The target is ribosomal RNA small subunit methyltransferase E from Devosia.

Target sequence: MPRSHASLPRLYVDFDLGEAMTATLSREHVVYLVTVLRRKEGDGVILFNGRDGAWACRLTDVSRKAVTVEAEARVADQTPPSYLWFGFAPLKVGRLDYLVQKATEMGAGIIQPVMTRFVQGGPPKPDKLFANIVEAAEQCEVLSVPRLESHVSLVDLVRDWTGFHGDRCLLFCDESALSGSPVGALQGLDPDRRVGVLIGPEGGFSDEERALLLAQPFVLPISLGPRILRADTAGVAALAVVQATIGDWR

Starting binder sequence: MNEREARRLLLRAVRLFFRFIKENEDKEQFKDPDFLDDLTLDFLEGMLDVLDEFSEEEIREILRDTVGSQGFDEDDAEEVFDLYMEARRAR

Backbone model:
């Protein structure tokens, strides 16, 4: 009999989940559950896949080489997809991982690295970014797991924006913006209009990059207060303002 | 299993292992270095056939990449790497 679901490990899986479904776990989950957590037949696990909700499952046929699960009950309904786009210039390793995890936690539906002039280093590795997304989803009960898009240059992003994003509004956090509260700027948007947030690197955007963005009709510059926010703080703050004003916190 | 699949699997396994250690670090049992070494060796031995698909430098890189996101430092990554080398030699 399963105990409190709050104490069960929570794992993202690729396979379909449903009433009485059975499946064989991937090798990394077998090692984790059996070797590390020392779980046995009859023990519980929460599984989710981003489309079928979260399921309380029971371990069956447990060995060091293979574990089968049987789904017993849906414990959370699947949440709707998020269309919130989060673009970020790669940060230094520790701050990059934090920002990607927080973007997932804050309800971004699409996460995309954007290469800008003052980014240090090359594009981040997709497997590492996805591992951060999955970890945050597991730790914070995010059922609408974000899609990870391939990195893109800022110039290409802007050039191709309308083709890929349609009428999505791009929120650009600009420290020199003269507009007042970002809440006022966002309240002017149609509640159904999709938005994206773009956060620059530690060194900010170049003057050329700022001019390019501000020239675009789809860009809405916003100011996040009178103090300089570091990039990772700015990312979280911008997502919070979006969610509170026009997003799923309402 | 191809190299991309093996790398993805190893990255996830290592992250899950460090997450478990971090979640339990305040428990009495986890303050015992002998217990931690034994647990780490068990994990590594369960993963040896996957780890053998990678060079020593790739394994060190994966460990270093993982520790920062889980609240550990490079000394912790090096300690795990040393235990991996011990486990490999015993094989």
């Amino acid at each position: 009999m399963p105990r409190s679901h709050a104490s069960l490990p929570r794992l993202y899986v690729d396979f379909d989940l449903g009433e009485a479904m059975t499946a064989t776990l991937s090798r990394e989950h077998v090692v984790y559950l059996v070797t590390v957590l020392r779980r046995k037949e009859g023990d519980g696990v929460i599984l989710f896949n981003g489309r079928d909700g979260a399921w309380a499952c029971r371990l069956t046929d447990v060995s060091r080489k293979a574990v089968t699960v049987e789904a017993e009950a849906r414990v959370a309904d699947q949440t709707p997809p998020s269309y919130l786009w989060f673009g970020f210039a790669p940060l230094k390793v520790g701050r990059l991982d934090y920002l990607v995890q927080k973007a997932t936690e804050m309800g971004a539906g699409i996460i995309q690295p954007v290469m800008t002039r003052f980014v240090q280093g090359g594009p981040p590795k997709p497997d590492k970014l996805f591992a951060n997304i999955v970890e945050a989803a597991e730790q914070c009960e995010v059922l609408s797991v974000p899609r990870l898009e391939s990195h893109v240059s800022l110039v290409d992003l802007v050039r191709d924006w309308t083709g890929f994003h349609g009428d999505r509004c791009l929120l650009f956090c600009d420290e020199s913006a003269l507009s007042g509260s970002p809440v006022g700027a966002l309240q002017g948007l149609d509640p159904d209009r999709r938005v994206g947030v773009l956060i620059g690197p530690e060194g900010g955007f170049s003057d050329e990059e700022r001019a390019l963005l501000l020239a675009q009709p789809f860009v809405l510059p916003i100011s996040l207060g009178p103090r300089i926010l570091r990039a990772d703080t700015a990312g979280v703050a911008a997502l919070a303002v979006v969610q509170a004003t026009i997003g799923d916190w309402r | 299993m191809n190299e991309r699949e093996a790398r993805r699997l190893l990255l996830r396994a290592v992250r899950l292992f460090f997450r478990f250690i971090k979640e339990n670090e305040d428990k009495e049992q986890f303050k015992d270095p002998d217990f931690l070494d034994d647990l780490t060796l068990d994990f590594l031995e369960g993963m040896l056939d996957v780890l053998d698909e990678f060079s020593e430098e790739e394994i060190r890189e994966i460990l270093r990449d993982t520790v920062g996101s889980q609240g550990f430092d490079e000394d912790d990554a090096e300690e795990v790497f040393d235990l991996y080398m011990e486990a490999r030699r015993a094989r």

Every structure and binding effect described here is computed, and none has been measured.

Would L16I make the binder better?

Prediction: Probably not; it looks far worse. Leu16, on the binder's first helix, rests against the target's Tyr32, and with isoleucine the complex cannot be modelled reliably. Isoleucine branches closer to the backbone, which may spoil the fit. The starting design remains the parent, the best design so far.

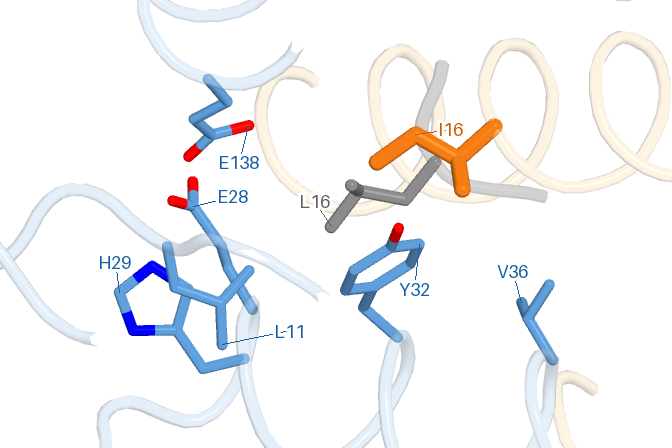
L16I near the target's Tyr32 and its neighbours, with the old side chain gray, the new one orange and target residues blue. Only one of the repeated predictions is pictured each time, with dashes for its possible hydrogen bonds; the text follows the consensus of the predictions, so the two can differ.

Is binding to the target diminished in the G46R variant?

Prediction: Yes, greatly. Gly46, on the binder's second helix, makes a backbone hydrogen bond to the target's Arg27. The arginine variant has no dependable binding position, plausibly because it brings a positive charge close to the target's Arg64.

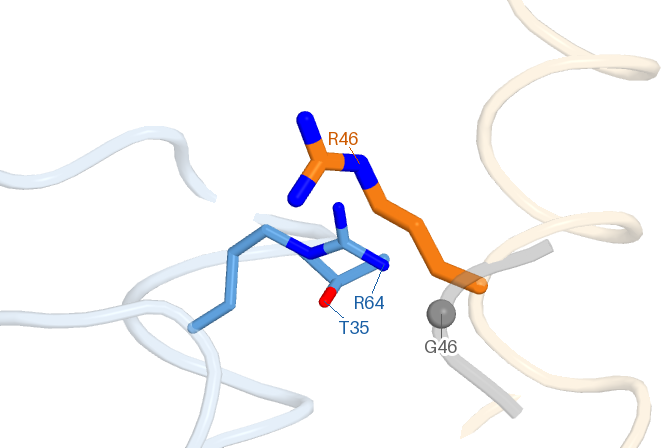
G46R with the target's Thr35 and Arg64.

Would D49F count as an affinity-maturing substitution?

Prediction: No, it erodes affinity badly. Asp49, on the second helix, forms a salt bridge with the target's Arg27. Phenylalanine cannot supply that charge, which may be why the binder's placement becomes uncertain.

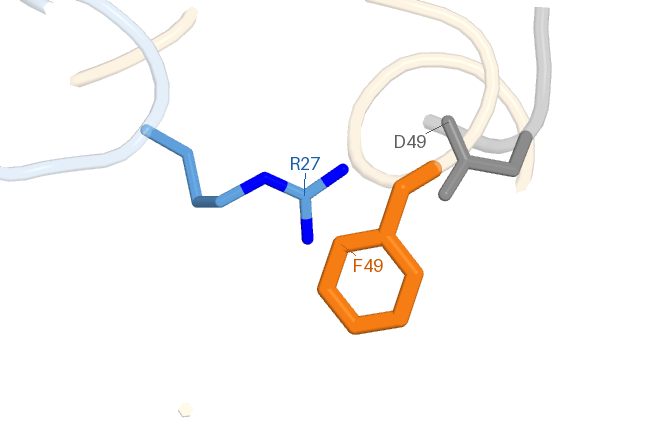
D49F beside the target's Arg27.

Does A13D push affinity up or down?

Prediction: Down, a long way. Ala13, on the first helix, sits against the target's Glu28. Aspartate would add bulk and a like charge there, a likely reason that no convincing complex emerges.

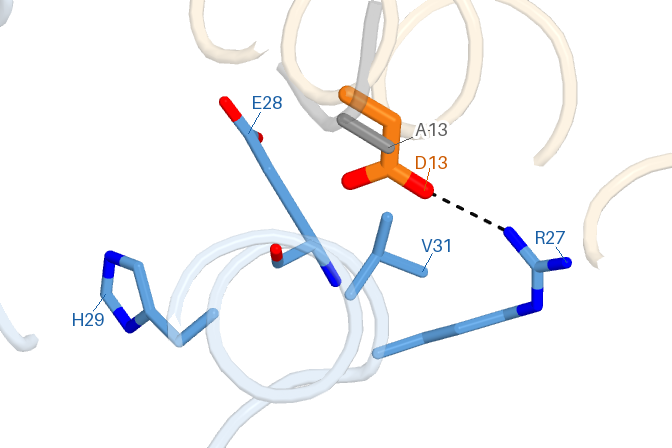
A13D with the target's Arg27, Glu28, His29 and Val31.

Would the binder improve with R12A?

Prediction: Probably not; it looks much worse. Arg12, on the first helix, touches the target's Glu28 and forms a salt bridge with Glu138. Alanine keeps the first contact but loses the bridge. Binder Arg15 gains a contact with target Glu135, and binder Asp65 a backbone hydrogen bond with target Lys128, but these apparently cannot compensate.

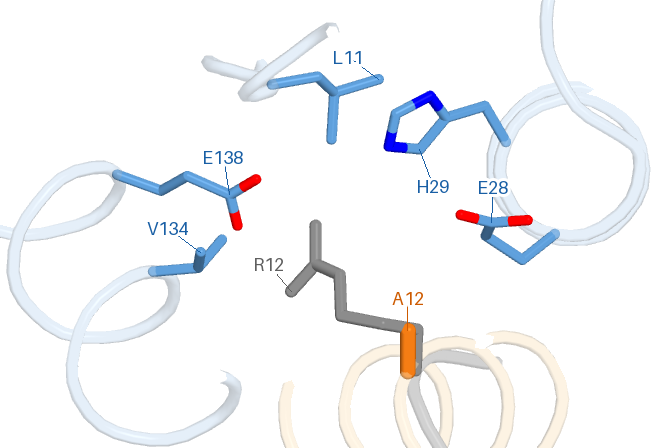
R12A among target residues including Glu28 and Glu138.

Does the R19M variant bind the target less well?

Prediction: Yes, far less well. Arg19, further along the first helix, pairs with the target's Glu138 and leans on Gln139. With methionine, long but neutral, the model finds no trustworthy arrangement. This acidic patch seems to need positive partners.

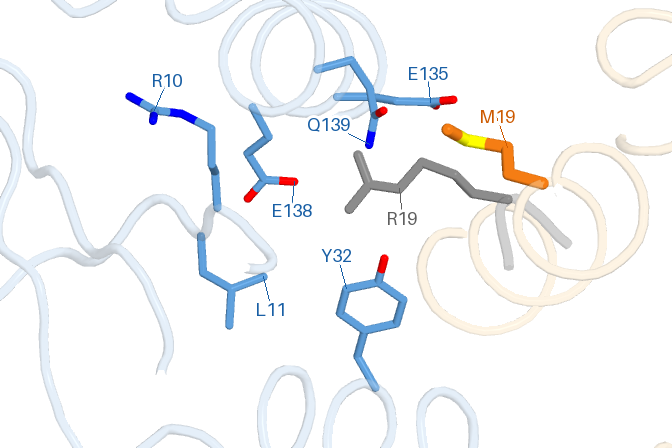
R19M near the target's Glu135, Glu138 and Gln139.

Would E53F mature the binder's affinity?

Prediction: No, affinity falls sharply. Position 53, on the second helix, has no lasting target contact as either residue, and the only gain is a hydrogen bond from binder Arg12 to target His29. The contacts do not explain the drop.

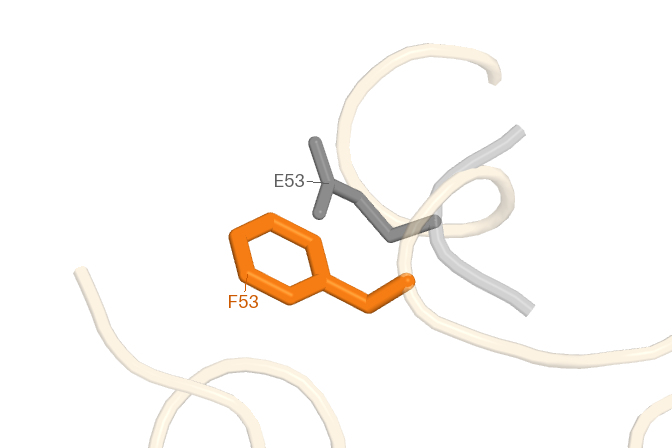
E53F, with no target residue close enough to draw.

Which way does I21L move affinity?

Prediction: Up. Neither residue at this first-helix position touches the target consistently, so the contacts offer no explanation. Leucine generally suits helices better than isoleucine and might steady the binder's fold. I21L is carried forward into the new parent.

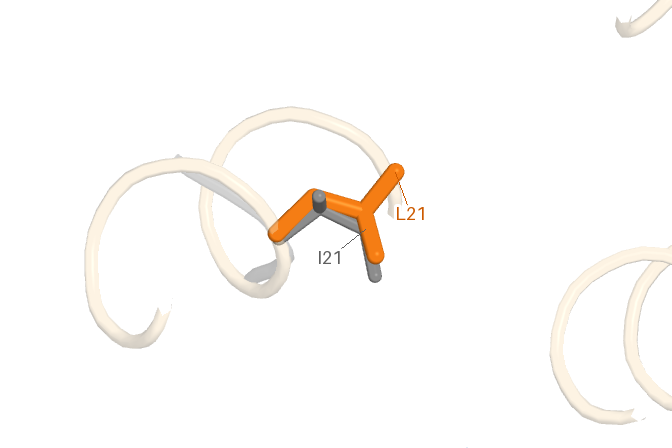
I21L, with no target residue within drawing range.

Would F20H make the binder better?

Prediction: Probably, yes. Phe20, on the first helix, lies against the target's Val36 and Leu37, and histidine keeps both contacts. Binder Arg19 also gains close contact with target Glu138. A smaller, more polar ring may suit the edge of this hydrophobic patch. The parent now carries F20H/I21L.

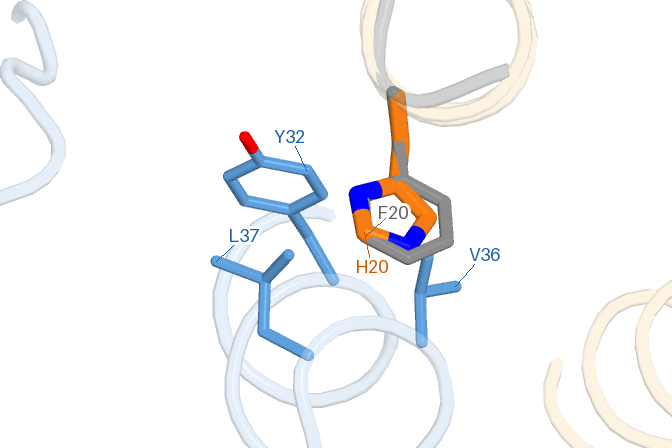
F20H with the target's Tyr32, Val36 and Leu37.

Is binding diminished in the L11I variant?

Prediction: No, it is about the same. The binder's Leu11, on the first helix, touches the target's Asp127, as does isoleucine. Nearby contacts shuffle: binder Arg15 gains a salt bridge to target Glu135, while binder Arg19 loses its own but still touches that residue. Binder Arg12 reaches target Ala131, and binder Leu16 leaves the target's Leu11. These shifts seem to cancel, and the parent stays.

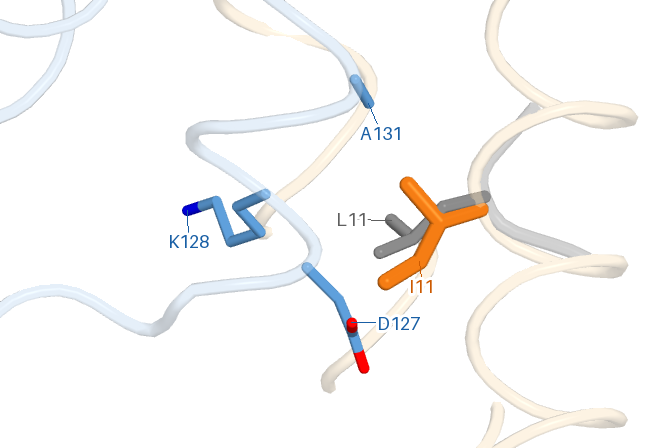
L11I with the target's Asp127, Lys128 and Ala131.

Would V50R count as affinity-maturing?

Prediction: No, it erodes affinity severely. Val50, on the second helix, only grazes the target's Arg27, and the variant cannot be placed with any certainty. Repulsion between the two arginines is a reasonable guess.

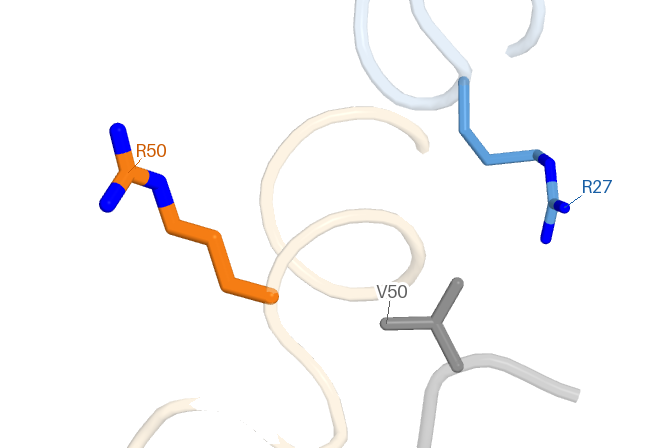
V50R beside the target's Arg27, with the variant laid onto the parent's pose.

Does G46E push affinity up or down?

Prediction: Up. In the current parent, binder Gly46 just brushes the target's Val31. Glutamate lies against Val31 and Thr35, makes a backbone hydrogen bond to Arg27, and forms salt bridges with Arg64 and Lys65. That seems to outweigh two losses: binder Leu16's contact with target Leu11, and binder Glu61's bridge to target Lys125.

Arginine here fared far worse on the starting design, so the site apparently has room for a long side chain but prefers a negative one. G46E joins the parent.

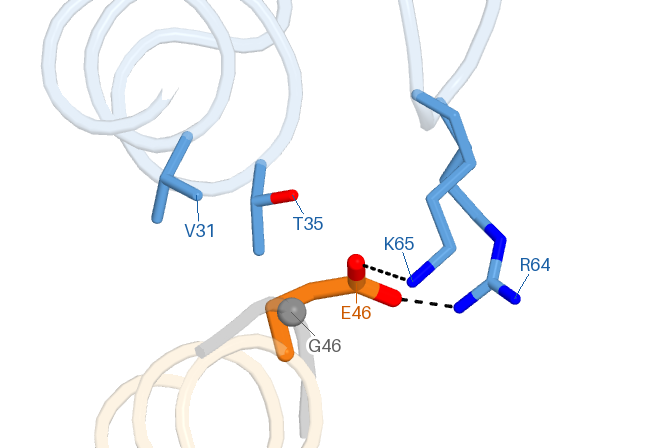
G46E with the target's Val31, Thr35, Arg64 and Lys65.

Would L11I improve the parent now that it carries Glu46?

Prediction: Probably not; it looks essentially unchanged. Isoleucine again keeps leucine's contact with the target's Asp127. Binder Glu61 regains its salt bridge to target Lys125 with no evident benefit, and the parent keeps Leu11.

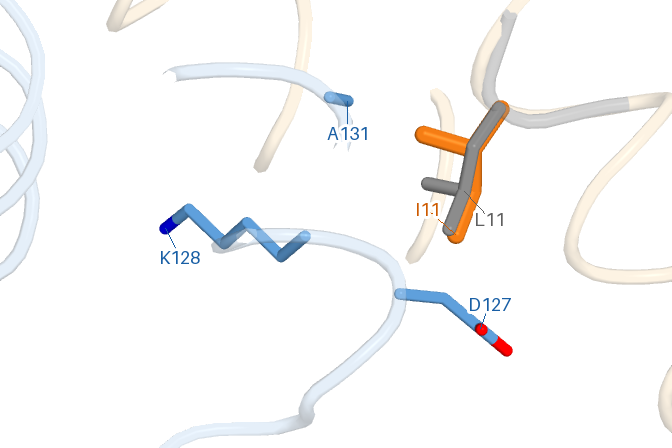
L11I in the Glu46 background, with the target's Asp127, Lys128 and Ala131.

Is binding diminished in the R15F variant?

Prediction: Yes, greatly. Arg15, on the first helix, rests on the target's Ala131 and hydrogen-bonds to Asn132. Phenylalanine leaves the binding mode unresolved, perhaps because its rigid ring can neither make that bond nor complement nearby Glu135.

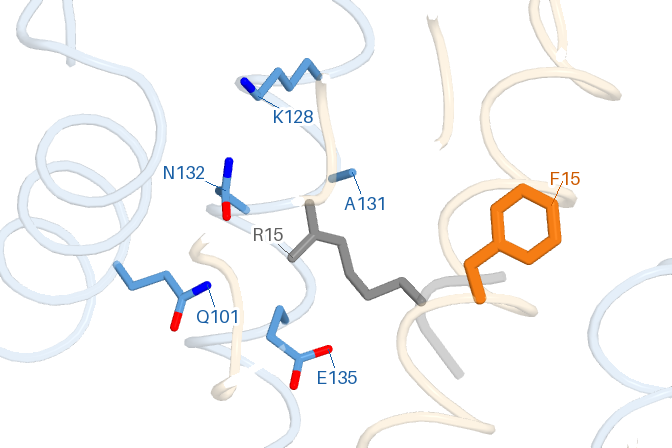
R15F laid onto the parent's pose, near target residues including Ala131, Asn132 and Glu135.

The best design overall carries F20H/I21L/G46E. It is predicted to bind far better than the starting design, with a confidently modelled interface.

Final binder sequence: MNEREARRLLLRAVRLFFRHLKENEDKEQFKDPDFLDDLTLDFLEEMLDVLDEFSEEEIREILRDTVGSQGFDEDDAEEVFDLYMEARRAR

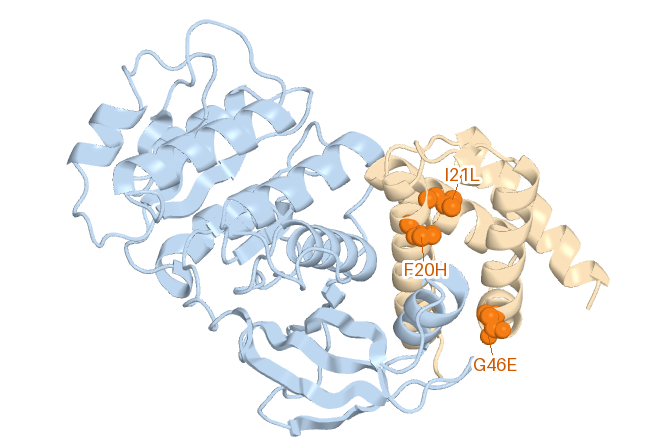
The final complex, with the target pale blue, the binder pale orange and the substituted side chains as orange spheres.

The predictions favor a binder that matches two oppositely charged regions of this target. On the first helix, Arg12 and Arg19 meet the target's Glu138, Arg19 also pairs with Glu135, and Arg15 bonds to Asn132. Each neutral replacement tried at these positions is heavily penalized. On the second helix, acids suit the target's basic residues: Glu46 for Arg64 and Lys65, Asp49 for Arg27, and the untested Asp42 for Arg38.

Between these regions, the models favor close nonpolar contact. Binder Leu16 meets target Tyr32, and small Ala13 fits against Glu28. Binder Phe17, Leu39, Phe43 and Met47, none of them varied, together cover the target's Val31 and Val36. Histidine is preferred to phenylalanine at position 20, and leucine to isoleucine at 21, while position 11 accepts either leucine or isoleucine.

The predictions argue against arginine at binder positions 46 and 50, aspartate at 13, isoleucine at 16, and phenylalanine at 49. They also disfavor phenylalanine at 53, even though that position makes no steady contact with the target.